The binder covered a largely helical face of the apoptosis regulator BAX-like from Unidentata, where a stretch of hydrophobic side chains and glycines lay between charged and polar rims. Two helices of the 65-residue minibinder, its second and third, rested against this surface. All structures and binding effects described here were predicted from modelled interfaces, and none was measured.

Target sequence: MAAEGSGRNRPMAPVAIPGESSLSDSISCILRIGKALLWGFIKTLWQRYAACSPHPASLEQVGRDSIPGEQANGGDESDTAQVYSLKEHMFRILQELRNNADITRMAESVTSENPLHGLAKVSEEMFATGVNWGRIVVFFYFTYEVCRQCASSFFRDVMDWAMNFLRDRLALWIEQQGGWNAILNFFPSSE

Starting binder sequence: MKEELVREFRREVEEVAPESSSEFSLLIRGISIMPRLMRRVPPGENRLEVLLALIRVFPQFLPEN

Backbone model:
Amino acid sequence: MAAEGSGRNRPMAPVAIPGESSLSDSISCILRIGKALLWGFIKTLWQRYAACSPHPASLEQVGRDSIPGEQANGGDESDTAQVYSLKEHMFRILQELRNNADITRMAESVTSENPLHGLAKVSEEMFATGVNWGRIVVFFYFTYEVCRQCASSFFRDVMDWAMNFLRDRLALWIEQQGGWNAILNFFPSSE
Amino acid sequence: MKEELVREFRREVEEVAPESSSEFSLLIRGISIMPRLMRRVPPGENRLEVLLALIRVFPQFLPEN
């Protein structure tokens, strides 16, 4: 019985494949939670502001495609609880922005003809000197405003771009902080 | 016009920086200022370039640590 034998004689091969797999698993978790957060954040804001602009059916379709098992009872319960807590915290941070609806007007500067170009340039400048949680929350809110203001034909492209940006520029930093839960140690000023 | 808006933004951020208790508080106040200034961008100006110039002001007022 030795089939599995003396137990721990064969640890994971630490060479390129297992190491890449371990890093990919950690980053994959960050991206999975980040996708759920981004979609959930945007959906909640859209519901709050629906009376101010047309509600495009395409955004709902993109949201469903972006969050598998998004049915009423479908999610992974452990991820669902974590995403809920993180989303609540991000909205608490965002409360300091609610009294200024002028972020809508900032997004107008990027959504005229090429929303992806504008979003990319703004995001690159936002993180040019580094990453922190406040900039990430602003990035999420700005992405929402771009989605809300752009033609529906761009909705999927904007969400895909934002997820790629998260993967390429933010995910490693988030991992270095200990994952998404580290945002819970970031407190805005008392409201 | 861009340079004037950038100077005004820098001045307003400098006015609120002493009252800000944290890096995030300053970021939020600056984000609240930027849209007011963007409303003053005249027709014919590149609005994206003005916005980018305002965003560049933030590194000057955020702690490096």

Edits were tried in turn on the working design, meaning the best binder found up to that point.

## I28V and I31L

With I28V and I31L engineered into the binder, the target was predicted to find it a tighter partner. Both sat on helix 2. The smaller V28 kept the target's L97 and exchanged E96 for N100, while L31 retained I103 and V138 and added M106. The reshaped hydrophobic pair probably fitted better, although neither edit could be credited alone. Both entered the working design.

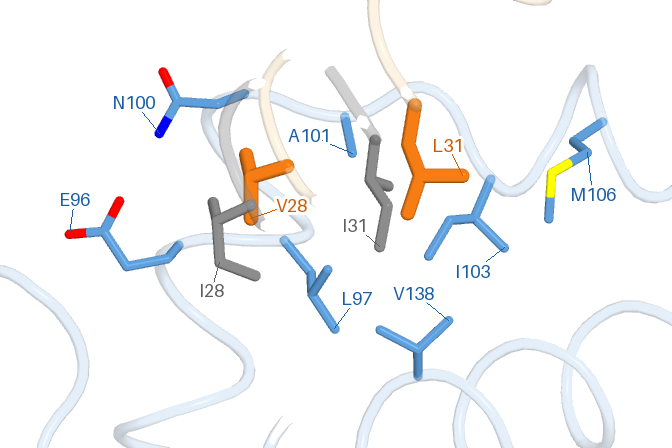
I28V and I31L near target residues E96, L97, N100, I103, M106 and V138, with old side chains gray, new ones orange and the target's residues blue. These views use one predicted model apiece and draw its polar contacts as dashes; a bond that most other predictions lack is treated as absent in the text.

## S21R and M38F

The S21R and M38F variant engaged the target far less strongly in the model than the working design did. Neither serine nor arginine at loop position 21 held a steady contact. On helix 2, F38 packed against the target's S109, which methionine had only grazed, and the binder's F24 lost the target's G134. The bulky ring may have shifted the helix, but the two effects were inseparable. Neither edit was kept.

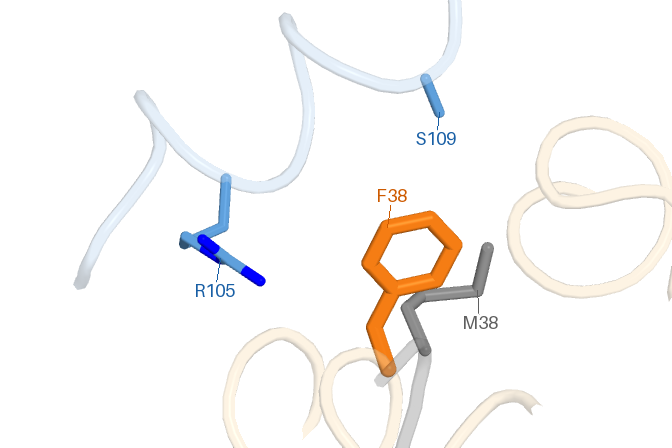
M38F beside the target's R105 and S109.

## M34R

With M34R in place, predicted binding was far weaker. M34, on helix 2, had just brushed the target's M106, and the arginine variant could not be placed with confidence. So light a contact explained little, though a charge may have been costly beside that hydrophobic side chain. Methionine stayed.

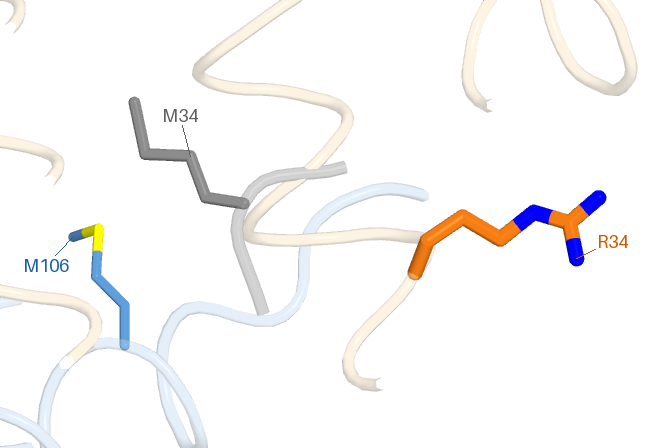
M34R near the target's M106, with the variant laid onto the earlier design's pose.

## R47M

Introducing R47M gave looser computed binding. At this helix 3 position, arginine and methionine alike made only glancing contact with the target's S109, while the binder's R39 gained packing against the target's R105. These contacts did not clearly account for the decline, and the edit was dropped.

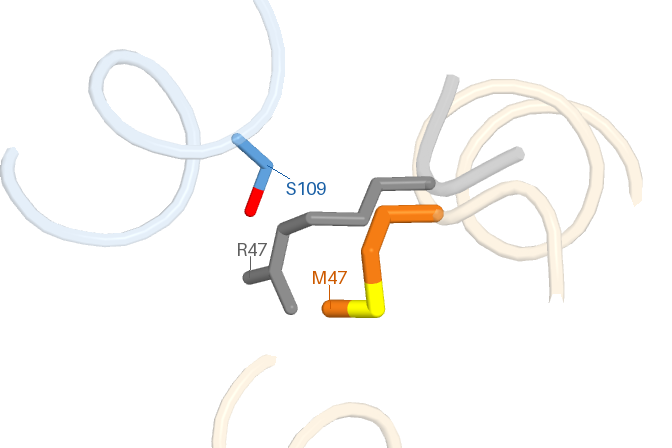
R47M beside the target's S109.

## L48H

Once L48H was built in, the target was expected to find the binder a much looser partner. L48, on helix 3, had rested on the target's G118, and histidine left no reliable pose. A glycine exposes backbone for close packing, which a leucine probably managed better than a rigid, polar ring. L48 was retained.

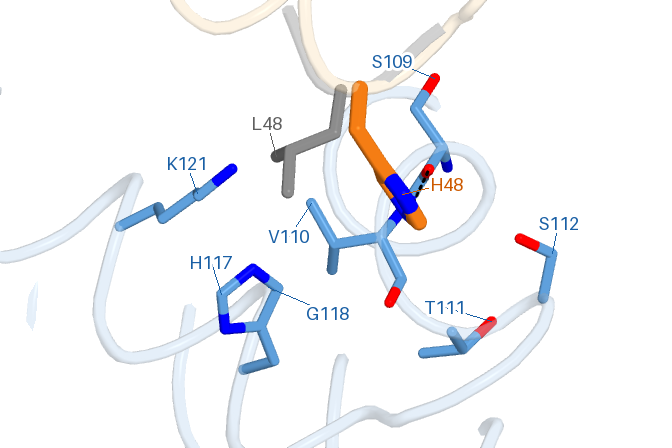
L48H among target residues including V110, H117, G118 and K121.

## F24M

The F24M variant was predicted to engage the target much more weakly than the working design. F24, on helix 2, had lain among the target's I93, E96, L97, G134, F186 and P188. With methionine, the binding mode became uncertain, suggesting that a slender, flexible chain could not replace the broad aromatic ring. The working design kept phenylalanine.

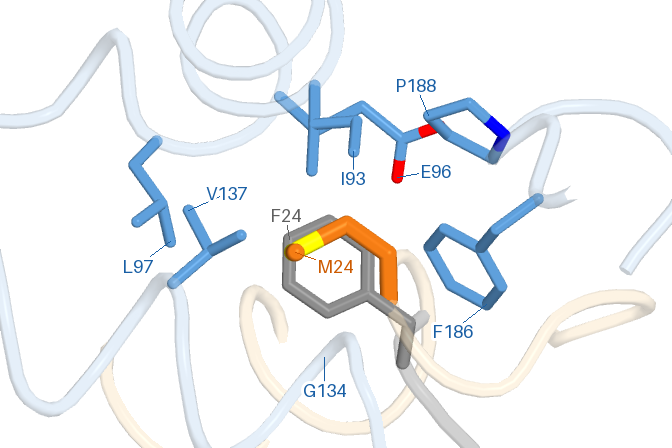
F24M with target residues including I93, L97, G134, F186 and P188.

## E23V

With E23V, modelled engagement was far worse. E23, early in helix 2, had formed a hydrogen bond with the target's N132 and a salt bridge with R135. The valine variant had no dependable pose. A branched, nonpolar side chain may have suited neither these polar neighbours nor the beginning of a helix. The edit was discarded.

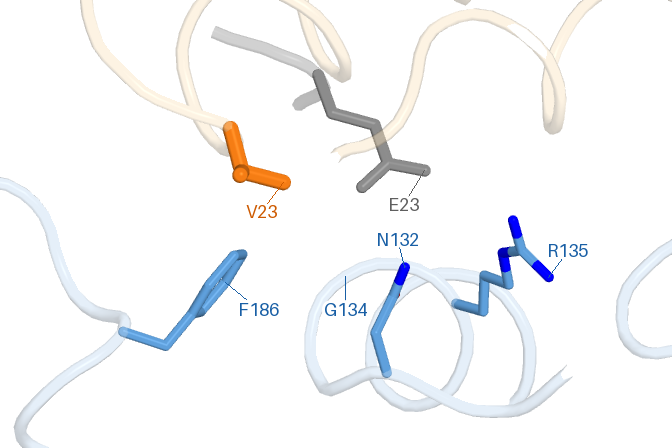
E23V near the target's N132, G134, R135 and F186.

## R47M and I55G

When R47M and I55G were introduced together, much looser binding was predicted. On helix 3, R47 had skimmed the target's S109 and I55 had packed against V122 and E125, but the variant could not be positioned reliably. R47M alone had cost less, which implicated glycine in the further decline, probably through lost packing and a more flexible helix. Both edits were set aside.

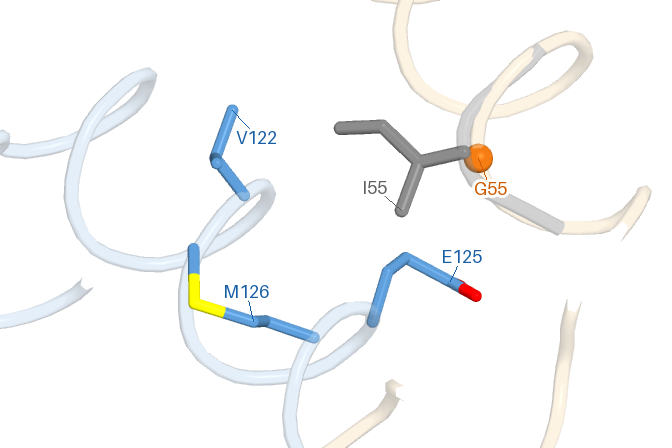
I55G by the target's V122, E125 and M126, with the variant laid onto the earlier design's pose.

## L51M

Engineering in L51M gave the target a looser predicted partner. L51, on helix 3, had packed against the target's M106. Methionine kept that contact and reached S109, while the binder's L27 gained the target's R135. The added contacts did not explain the loss, though leucine may have offered a more compact fit. It remained in place.

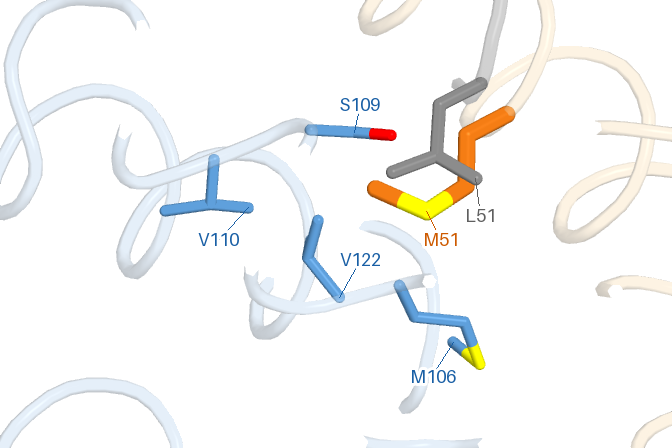
L51M beside the target's M106, S109, V110 and V122.

## L52G

The L52G variant bound far less strongly in the calculation than the working design. L52, on helix 3, had covered the target's V122 and the flanking K121 and E125, whose side chains offer nonpolar stems beneath their charges. Glycine yielded no convincing pose, presumably because it removed that packing and loosened the helix. It was not adopted.

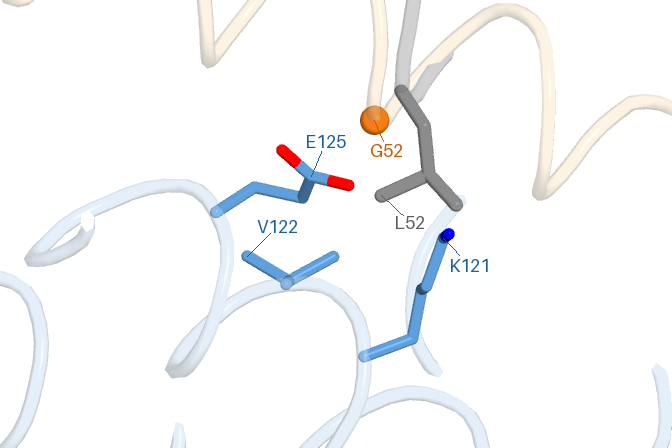
L52G opposite the target's K121, V122 and E125.

## V28H

With V28H in place, the target was engaged far more poorly in the model. V28 had fitted against the target's L97 and N100, whereas histidine left the binder's placement unresolved. Since both isoleucine and valine had been accommodated, this helix 2 site appeared to prefer an aliphatic side chain to a polar ring. Valine stayed.

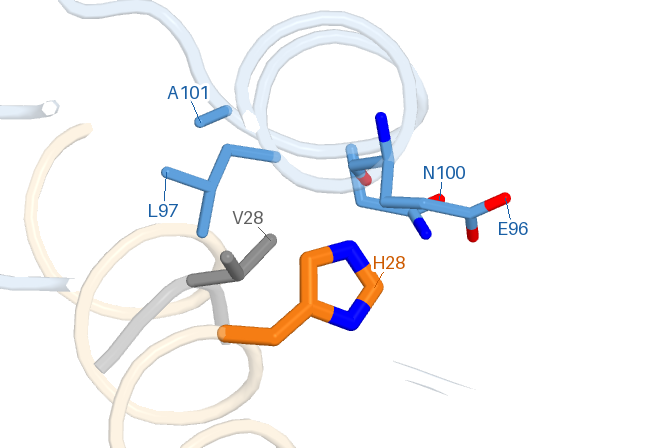
V28H near the target's E96, L97, N100 and A101.

## L52I

Introducing L52I led to much looser predicted binding. Leucine's packing on the target's K121, V122 and E125 again gave way to an uncertain pose. Isoleucine has the same size but branches closer to the backbone, so this result and the glycine variant together suggested a need for leucine's particular shape. L52 was kept.

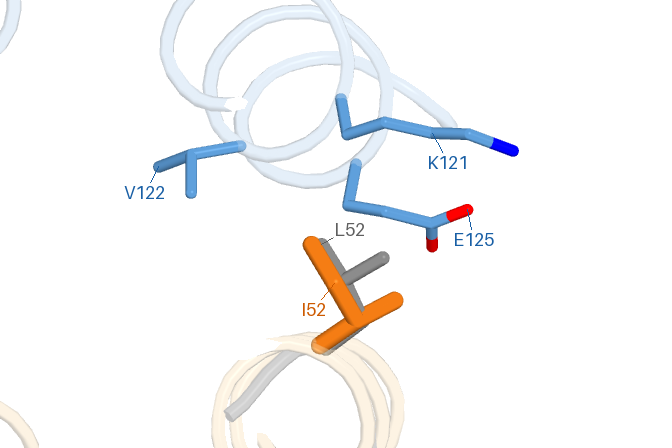
L52I opposite the target's K121, V122 and E125.

## P59T

With P59T built in, the target was predicted to find a tighter partner. Near the end of helix 3, proline had touched the target's T129. Threonine touched M126 as well, although that contact did not persist in later models, and the binder's L62 gained the target's R135. Releasing proline's backbone constraint may have let this end settle closer. P59T joined the working design.

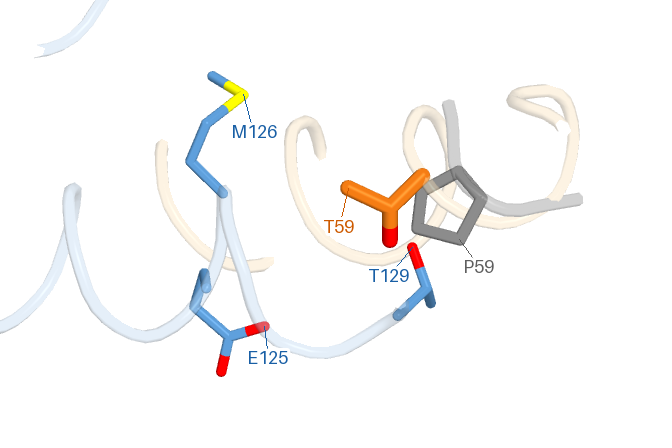
P59T beside the target's E125, M126 and T129.

## M38N

The M38N variant engaged the target more strongly than the working design, according to the model. Where methionine had scarcely reached the target's S109, asparagine formed a hydrogen bond to it, and the binder's S21 gained contact with the target's E191. A short amide plausibly matched the serine hydroxyl better than a larger, nonpolar group. The edit was carried forward.

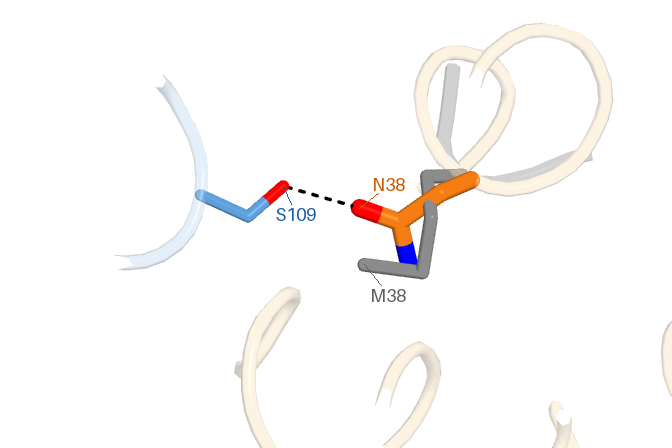
M38N beside the target's S109.

## T59V

With T59V in place, predicted engagement was about as good as before. Threonine had packed on the target's T129; valine packed on both M126 and T129 and made a backbone hydrogen bond to the latter. The binder's S22 also reached the target's E191. The two similarly shaped side chains seemed interchangeable, implying that the hydroxyl mattered little. The working design kept T59.

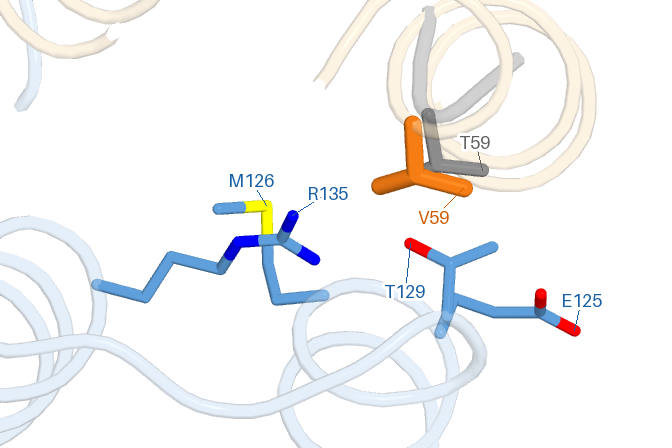
T59V near the target's E125, M126, T129 and R135.

## P35G

When P35G was introduced, computed binding loosened. P35, within helix 2, had packed against the target's D102, R105 and M106, while glycine only grazed D102 and M106. Contacts shifted elsewhere too: the binder's L31 gained the target's I103, for example, but F24 lost L97 and E23 lost its salt bridge. The proline ring probably supplied both surface and stiffness, and it was retained.

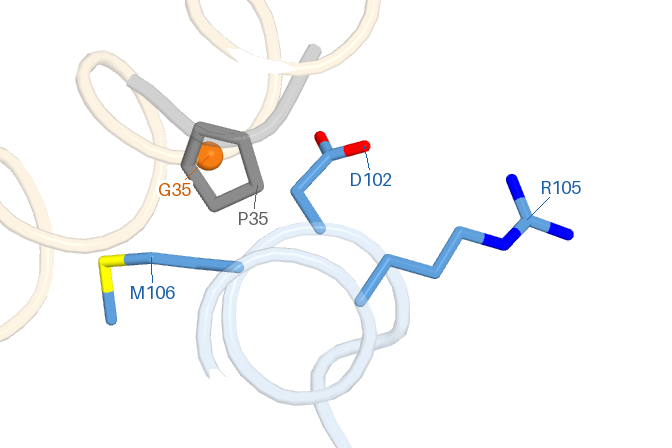
P35G beside the target's D102, R105 and M106.

## E23S

Given E23S, the target was expected to find the binder an essentially unchanged partner. Serine made no steady contact, giving up glutamate's bonds to the target's N132 and R135, and the binder's S21 lost the target's E191. Those bonds therefore seemed dispensable, and the earlier penalty for valine more likely reflected its nonpolar, branched side chain. E23 stayed in the working design.

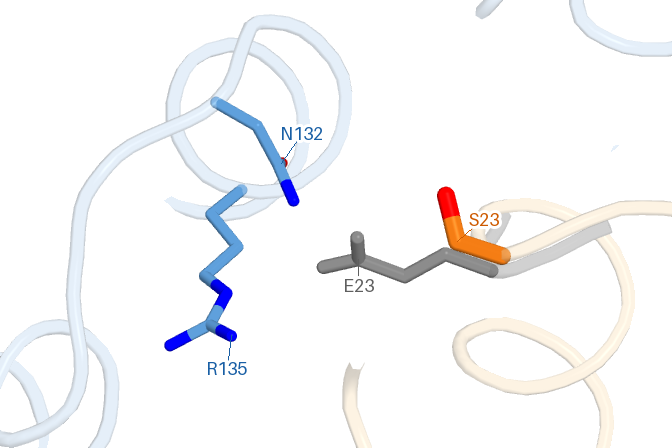
E23S near the target's N132 and R135.

## What the target wanted

The best design carried I28V, I31L, M38N and P59T. It was predicted to bind far better than the starting binder, with a confidently modelled interface.

Final binder sequence: MKEELVREFRREVEEVAPESSSEFSLLVRGLSIMPRLNRRVPPGENRLEVLLALIRVFTQFLPEN

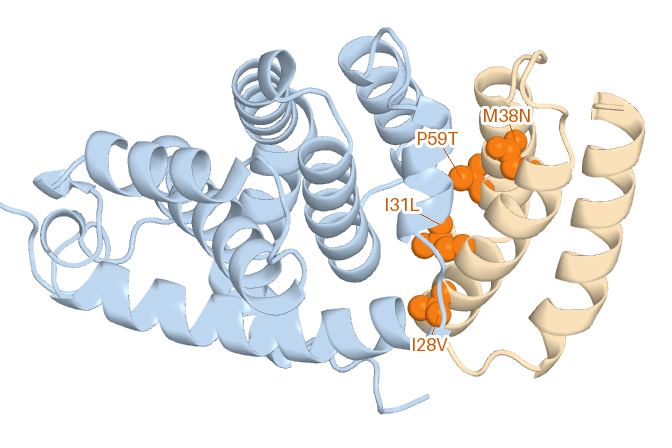
The final complex, with the target pale blue, the binder pale orange and the side chains that differ from the start shown as orange spheres.

On the binder's helix 2, the predictions favored an aromatic F24 in the pocket around the target's I93, L97 and F186, the aliphatic pair V28 and L31 along the stretch from L97 to M106, and proline at 35. On helix 3, they favored leucines at 48, 51 and 52 against the target's G118, M106 and V122 respectively, with I55 packing alongside. At the margins, they favored a short hydrogen-bonding side chain at binder position 38 facing the target's S109, threonine or valine at 59, a polar residue at 23, and arginine over methionine at 47.

The predictions weighed against glycine at the binder's packing positions, histidine at 28 or 48, arginine at 34 and valine at 23. Even conservative hydrophobic exchanges at 24, 51 and 52 weakened modelled binding, suggesting that this surface selected for side-chain shape as well as hydrophobicity.